Student: The target is a fungal ergosterol biosynthesis protein from leotiomyceta, with this sequence: MSFLTTLTSYLPQHEGVLPQWLLFISITSLFNTVQCYFTLHFNSQIYNAIPKSNTPPSKSTSQSYPPTTSATPLSSRTFGTWTLITAIVRLQAAYYISNPQIYQLGYATFIVAWLHFMGEWLVFGTAKMGKGLAGPAAVSTGTLIWMWMQWGFYVK

The starting design is a minibinder of 63 residues: GVEEVIRRLDELIEAVKNSKFSETDKVMLPLFLSFFKGGAEDDGEASFPSYLGIFIIERAVNR

Computed backbone of the complex, before any changes:
Amino acid sequence: MSFLTTLTSYLPQHEGVLPQWLLFISITSLFNTVQCYFTLHFNSQIYNAIPKSNTPPSKSTSQSYPPTTSATPLSSRTFGTWTLITAIVRLQAAYYISNPQIYQLGYATFIVAWLHFMGEWLVFGTAKMGKGLAGPAAVSTGTLIWMWMQWGFYVK
Amino acid sequence: GVEEVIRRLDELIEAVKNSKFSETDKVMLPLFLSFFKGGAEDDGEASFPSYLGIFIIERAVNR
């Protein structure tokens, strides 16, 4: 019991559940950062399409298999680095949610994520809606709405 | 396993709906929990972050 009680005492202590949600997202993002450096699997599920503008060069290169993903090992690591930065900000927002500047900064990270995923889905054609995109799209959209509605509750 | 995660998510959804949390919390959190439940049902497995997320949310709901 003392171990679990100690762990519980480290959780955000503010009213409501949005701080705990932000903590959960932050921790999940830290795991995802590590995953993006060690495997292409998760990014391949998100960026699961090849847009027309990325048609293979005519006759200048040989391809044994048509690619099914726009993700590369480098792009996956870059995504992981971006994810780490946003996790740090969102972690701060989880523990300092009543600070208006930190709240706004956390909110901005979800705006950026939402714009990125909607853009890759609807504009650039690198992502089709599926299991890989559904999670990030739902999280960015839902958390934007939640933080928009809870601003006055936490920031007085 | 996955069955345990699904059961605990169902319990959390009901606990949140019956809680003293704000109306916004009582809408948003069950929506996300239902989304994760659906994902776990489709995959047929649960990950370690899922158990950690359930722990974090359960502590908030039960305080």

Where do the two meet?

Tutor: The binder's second and third helices lie across a largely hydrophobic, helical surface. Helix 2 covers the target's V17, W21 and the stretch from K131 to Q150, while helix 3 meets target residues between L7 and F31. Polar contacts border this area. Every structure and binding outcome here comes from computation, and none from measurement.

Student: The first replacement is F32Y. What does that residue touch, and what happens?

Tutor: The binder's F32, on helix 2, sits among the target's W21, V139, G142 and W146. Tyrosine is predicted to bind far more weakly, so the starting design remains the parent sequence. The ring keeps those neighbours, and Y32 is modelled with hydrogen bonds to the target backbone at A138, V139, G142 and T143, while binder M28 loses target I145. Burying a hydroxyl against an already hydrogen-bonded helix probably costs more than it returns.

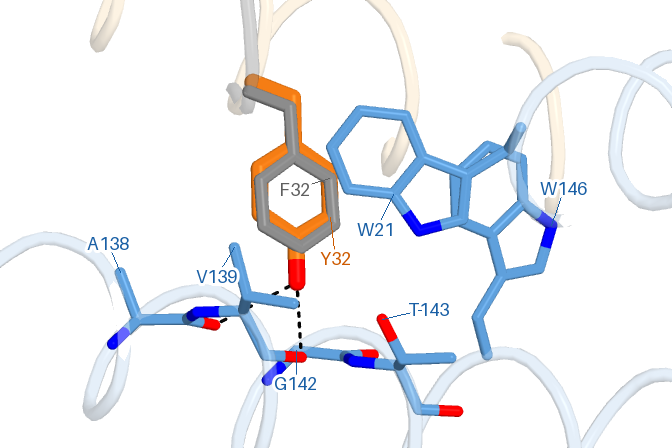
F32Y, with the old side chain gray, the new one orange, and target residues W21, A138, V139, G142, T143 and W146 blue. In every panel, a dashed line is a polar contact in that particular model; the discussion ignores those that don't recur across predictions.

Student: What about L31G, next door?

Tutor: L31 has no lasting contact with the target. The variant ranks better, and G31 becomes part of the parent sequence. Glycine makes no lasting contact either, and it usually destabilizes helices, so the gain has no evident explanation at the interface.

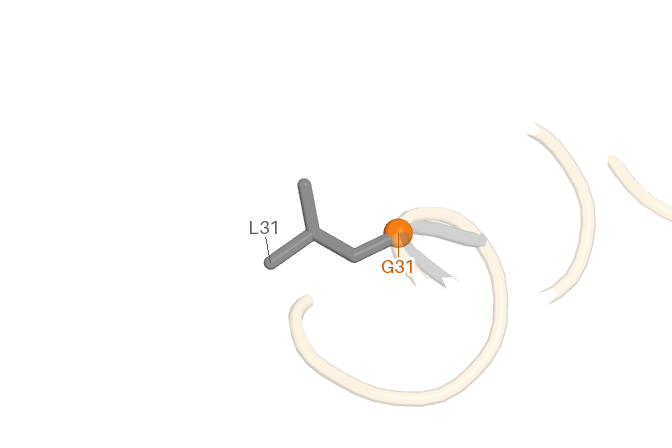
L31G on the binder, with no target residue near enough to draw.

Student: How does M28L/P49W fare?

Tutor: M28, on helix 2, rests against the target's G142, I145 and W146, and P49, on helix 3, against its T28. The pair ranks about level with the parent sequence and is not kept. L28 loses G142, while W49 keeps T28 and reaches target F31, which binder F48 gives up. Other contacts shift too, so gains and losses may cancel.

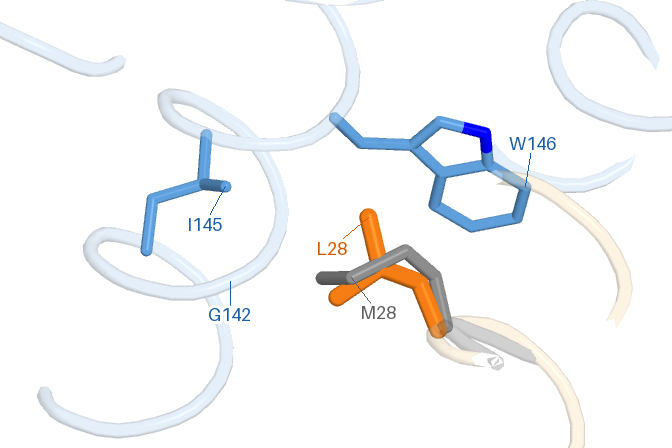
M28L beside target residues G142, I145 and W146.

Student: And R59P?

Tutor: R59, late in helix 3, hydrogen-bonds to the target's T8 and leans on its L11. Proline is expected to reduce affinity, so arginine stays. P59 touches both residues but lacks the hydrogen bond. Having no backbone NH, it may also distort the end of the helix.

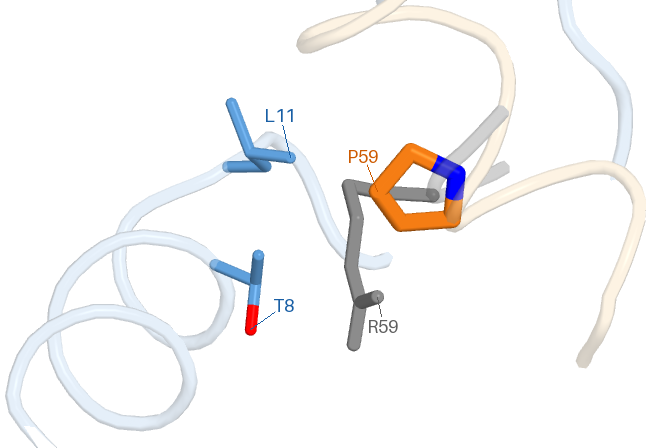
R59P with target residues T8 and L11.

Student: What does I57D do?

Tutor: I57, also on helix 3, lies against the target's Q20. Aspartate comes out far behind and is dropped. The variant cannot be placed reliably on the target, so there are no new contacts to describe. A charge here plausibly disrupts hydrophobic packing, either at the interface or within the binder.

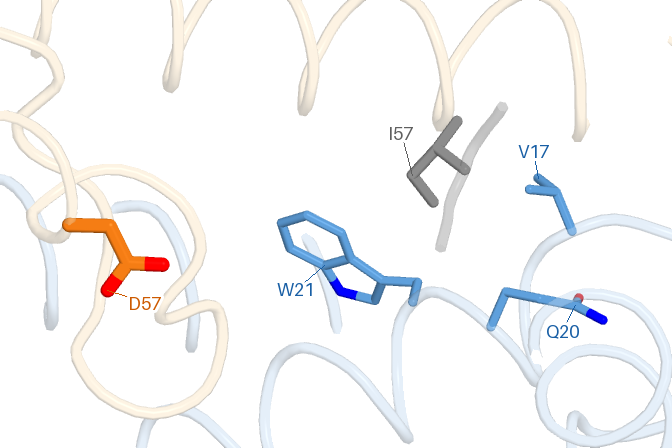
I57D laid onto the parent sequence's pose, near target residues V17, Q20 and W21.

Student: The next round is I56L. How does it compare?

Tutor: I56, on helix 3, contacts the target's Q20, L23 and F24. Predicted binding is essentially unchanged, and isoleucine stays. Leucine holds L23 and F24 and exchanges Q20 for target L11, which looks like an even trade between similar side chains.

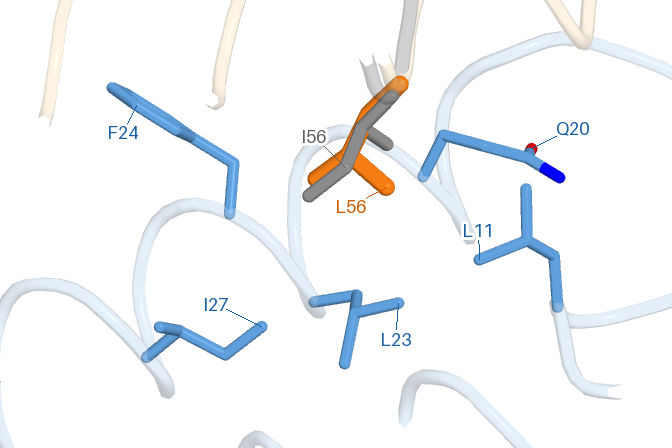
I56L among target residues L11, Q20, L23, F24 and I27.

Student: What about R63W, at the binder's C terminus?

Tutor: R63 sits in a loop and hydrogen-bonds to the backbone of the target's P12. Tryptophan is predicted to impair binding severely and is not kept. It finds no stable partner, and binder F21 loses target G16, although binder I56 gains target L11. Exposed carbonyls in the target's loop probably suit a long, flexible hydrogen-bond donor much better than a rigid ring.

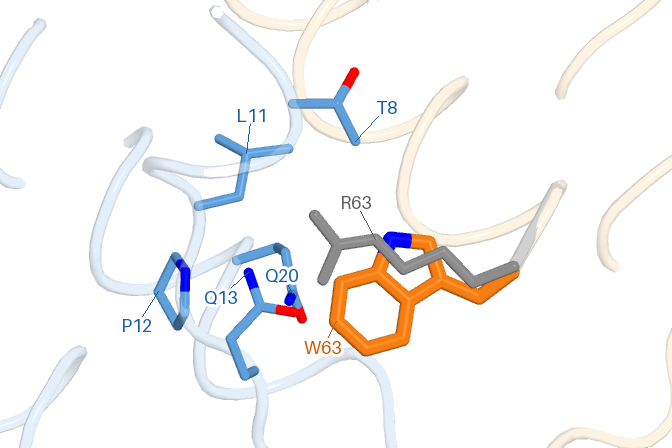
R63W near target residues T8, L11, P12, Q13 and Q20.

Student: And G53F?

Tutor: G53, on helix 3, only grazes the target's F24. Phenylalanine is expected to enhance affinity, and it joins G31 in the parent sequence. The ring lies against the target's W21 and F24, while binder F21 slips away from target G16. The likely benefit is that a hydrophobic side chain fills space that glycine leaves empty.

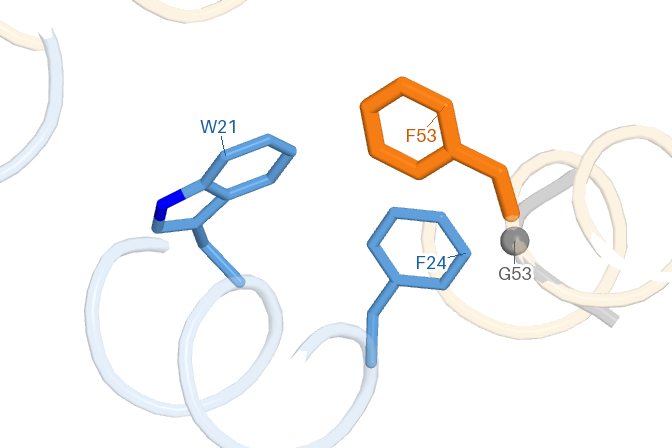
G53F with target residues W21 and F24.

Student: With F53 in place, what does I56L do?

Tutor: I56 still meets the target's Q20, L23 and F24. Once more the variant ranks about the same and is not carried forward. L56 now touches the target's L11 and F24, so the position seems to accept either branching pattern, even as its partners change.

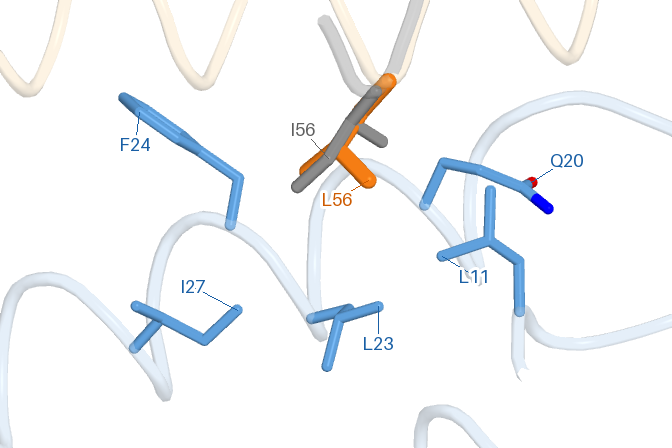
I56L in the F53 background, with target residues L11, Q20, L23, F24 and I27.

Student: How about F48Y?

Tutor: F48, early in helix 3, rests on the target's F31. Expected affinity hardly moves, so phenylalanine remains. Tyrosine preserves the contact with F31, while binder P49 loses target T28. Unlike position 32, this spot near the edge of the interface presumably has room for a hydroxyl.

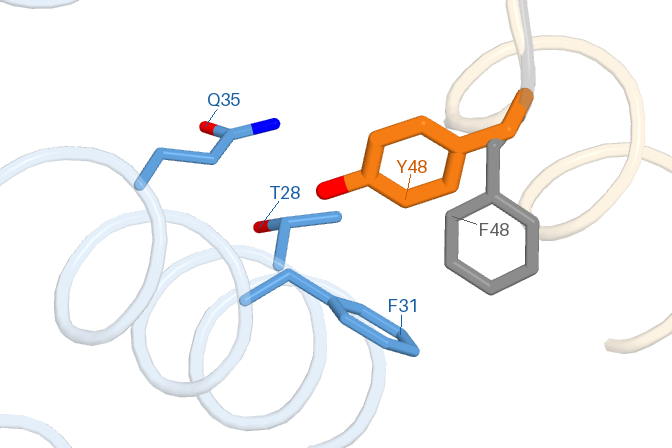
F48Y beside target residues T28, F31 and Q35.

Student: What happens with F35Y/F53L?

Tutor: F35, on helix 2, covers the target's A134, G135 and A138, and F53 meets its W21 and F24. The pair is predicted to bind more tightly, and both replacements enter the parent sequence. Y35 centres on G135 and hydrogen-bonds to its backbone, L53 keeps both aromatic partners, and binder F21 regains target G16. The new hydrogen bond or a better fit by leucine could be responsible, but their effects cannot be separated.

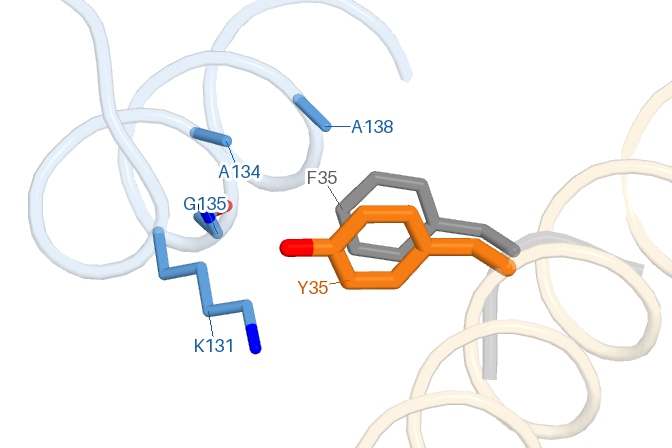
F35Y with target residues K131, A134, G135 and A138.

Student: What does M28L do by itself?

Tutor: M28 still spans the target's G142, I145 and W146. Leucine comes out roughly even in the prediction, and methionine stays. L28 again loses G142 while holding I145 and W146, which suggests that covering the larger hydrophobic residues is enough here.

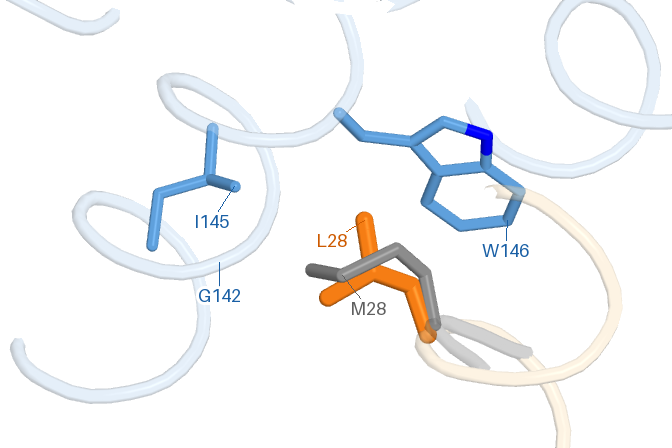
M28L as a single replacement, with target residues G142, I145 and W146.

Student: And T24I/D42E?

Tutor: They lie at opposite ends of helix 2. T24 touches the target's M149 and Q150, and D42 just brushes its K131. The pair leaves predicted binding about where it is, and neither is adopted. I24 adds target W146, binder D25 gains packing with W146 and a hydrogen bond to Q150, and E42 has no persistent partner. Added contacts need not mean a better rank.

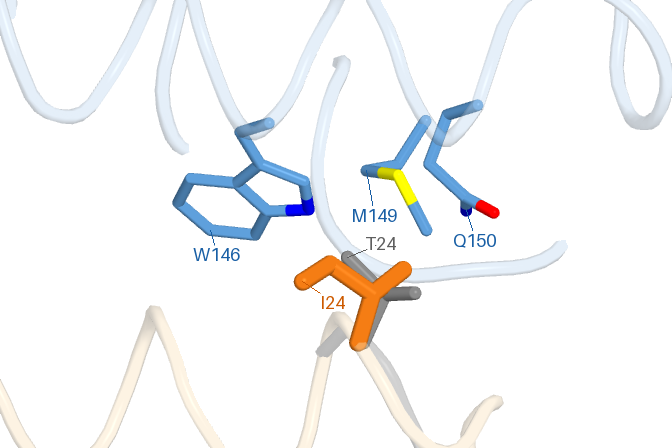
T24I beside target residues W146, M149 and Q150.

Student: How does F32Q fare?

Tutor: In the current parent sequence, F32 is surrounded by the target's W21, A138, V139, G142 and W146. Glutamine ranks far worse and is discarded. No trustworthy arrangement of the complex emerges. Taken with the tyrosine result, this suggests that the hollow over the target's G142 needs a large, wholly nonpolar occupant.

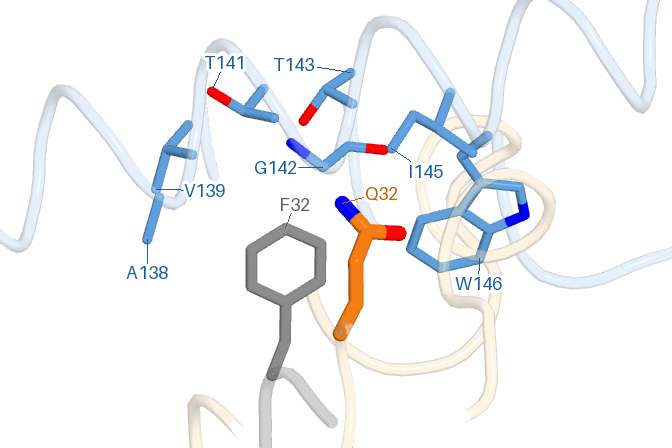
F32Q laid onto the parent sequence's pose, with target residues including A138, V139, G142 and W146.

Student: What about D25A/L53A?

Tutor: D25, on helix 2, touches the target's V17 and hydrogen-bonds to its backbone and to target W146. L53 lies against the target's W21 and F24. The pair is expected to reduce affinity sharply and is not kept. A25 merely touches W146, and A53 retains only F24. Binder F32 also loses target A138, though some new contacts form elsewhere. Lost hydrogen bonds and lost hydrophobic bulk are both plausible causes, in unknown shares.

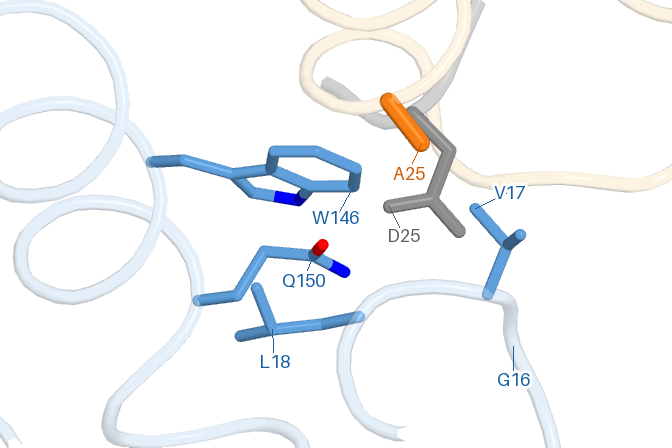
D25A with target residues G16, V17, L18, W146 and Q150.

Student: And D25E/L29V?

Tutor: D25 makes those same hydrogen bonds, and L29, a turn along helix 2, also touches the target's V17 and W146. This variant is predicted to bind more weakly, so the parent sequence stands. E25 keeps the bond to V17 and spreads onto the target's G16 and Q150, but no longer hydrogen-bonds to W146. V29 keeps its partners, while binder M28 and F32 lose target I145 and A138, respectively. The longer acid, the smaller valine or both may unsettle how the helix sits.

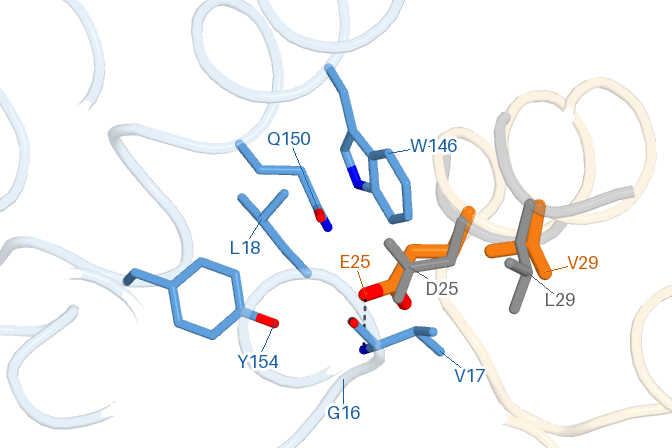
D25E/L29V near target residues G16, V17, L18, W146, Q150 and Y154.

Student: What does E58K do?

Tutor: E58, on helix 3, has no regular partner on the target. The charge reversal ranks about the same and is not adopted. Lysine finds no partner either, which probably explains the tolerance. Binder F32 loses target A138 here too, so that loss alone seems to matter little.

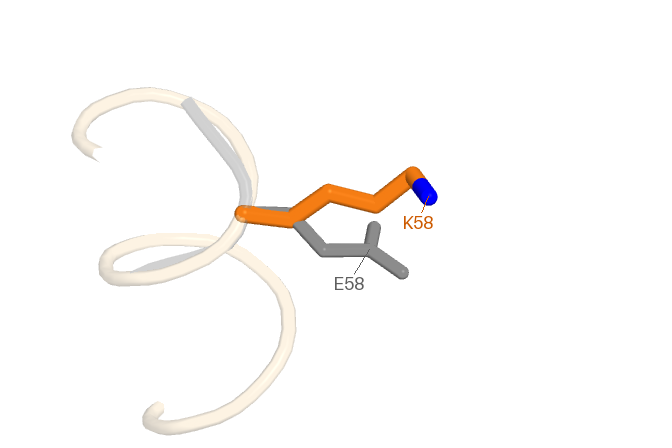
E58K on the binder, with no target residue close enough to show.

Student: Which design ranks best overall?

Tutor: The one carrying L31G/F35Y/G53L, which is predicted to bind far more tightly than the start and has a confidently modelled interface. Its sequence is: GVEEVIRRLDELIEAVKNSKFSETDKVMLPGFLSYFKGGAEDDGEASFPSYLLIFIIERAVNR

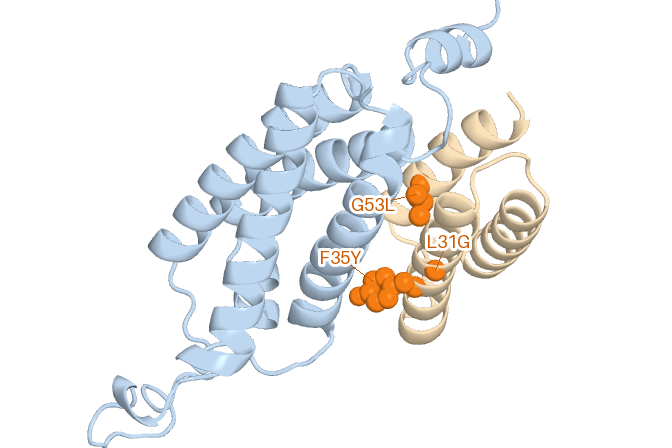
The whole final complex, with the target pale blue, the binder pale orange and the side chains that differ from the start as orange spheres.

Student: So what does this target want from a binder?

Tutor: The predictions favor a hydrophobic centre over the target's W21, F24 and W146. On the binder, that means phenylalanine at 32 and a substantial nonpolar side chain, leucine or phenylalanine, at 53. F36 and L52 add to this surface in the model, though neither is varied.

Around that centre, they favor polar groups that reach the target's backbone: arginine at 63 for the loop around P12, aspartate at 25 for V17, with leucine beside it at 29, and tyrosine at 35 for G135. The evidence for 25, 29 and 35 comes only from paired replacements. Glycine at 31 is favored too, for no clear reason. There is latitude for methionine or leucine at 28, phenylalanine or tyrosine at 48, isoleucine or leucine at 56, and either charge at 58.

The predictions argue against a polar group at 32, aspartate at 57, proline at 59, tryptophan at 63, and trimming 25 and 53 to alanine together.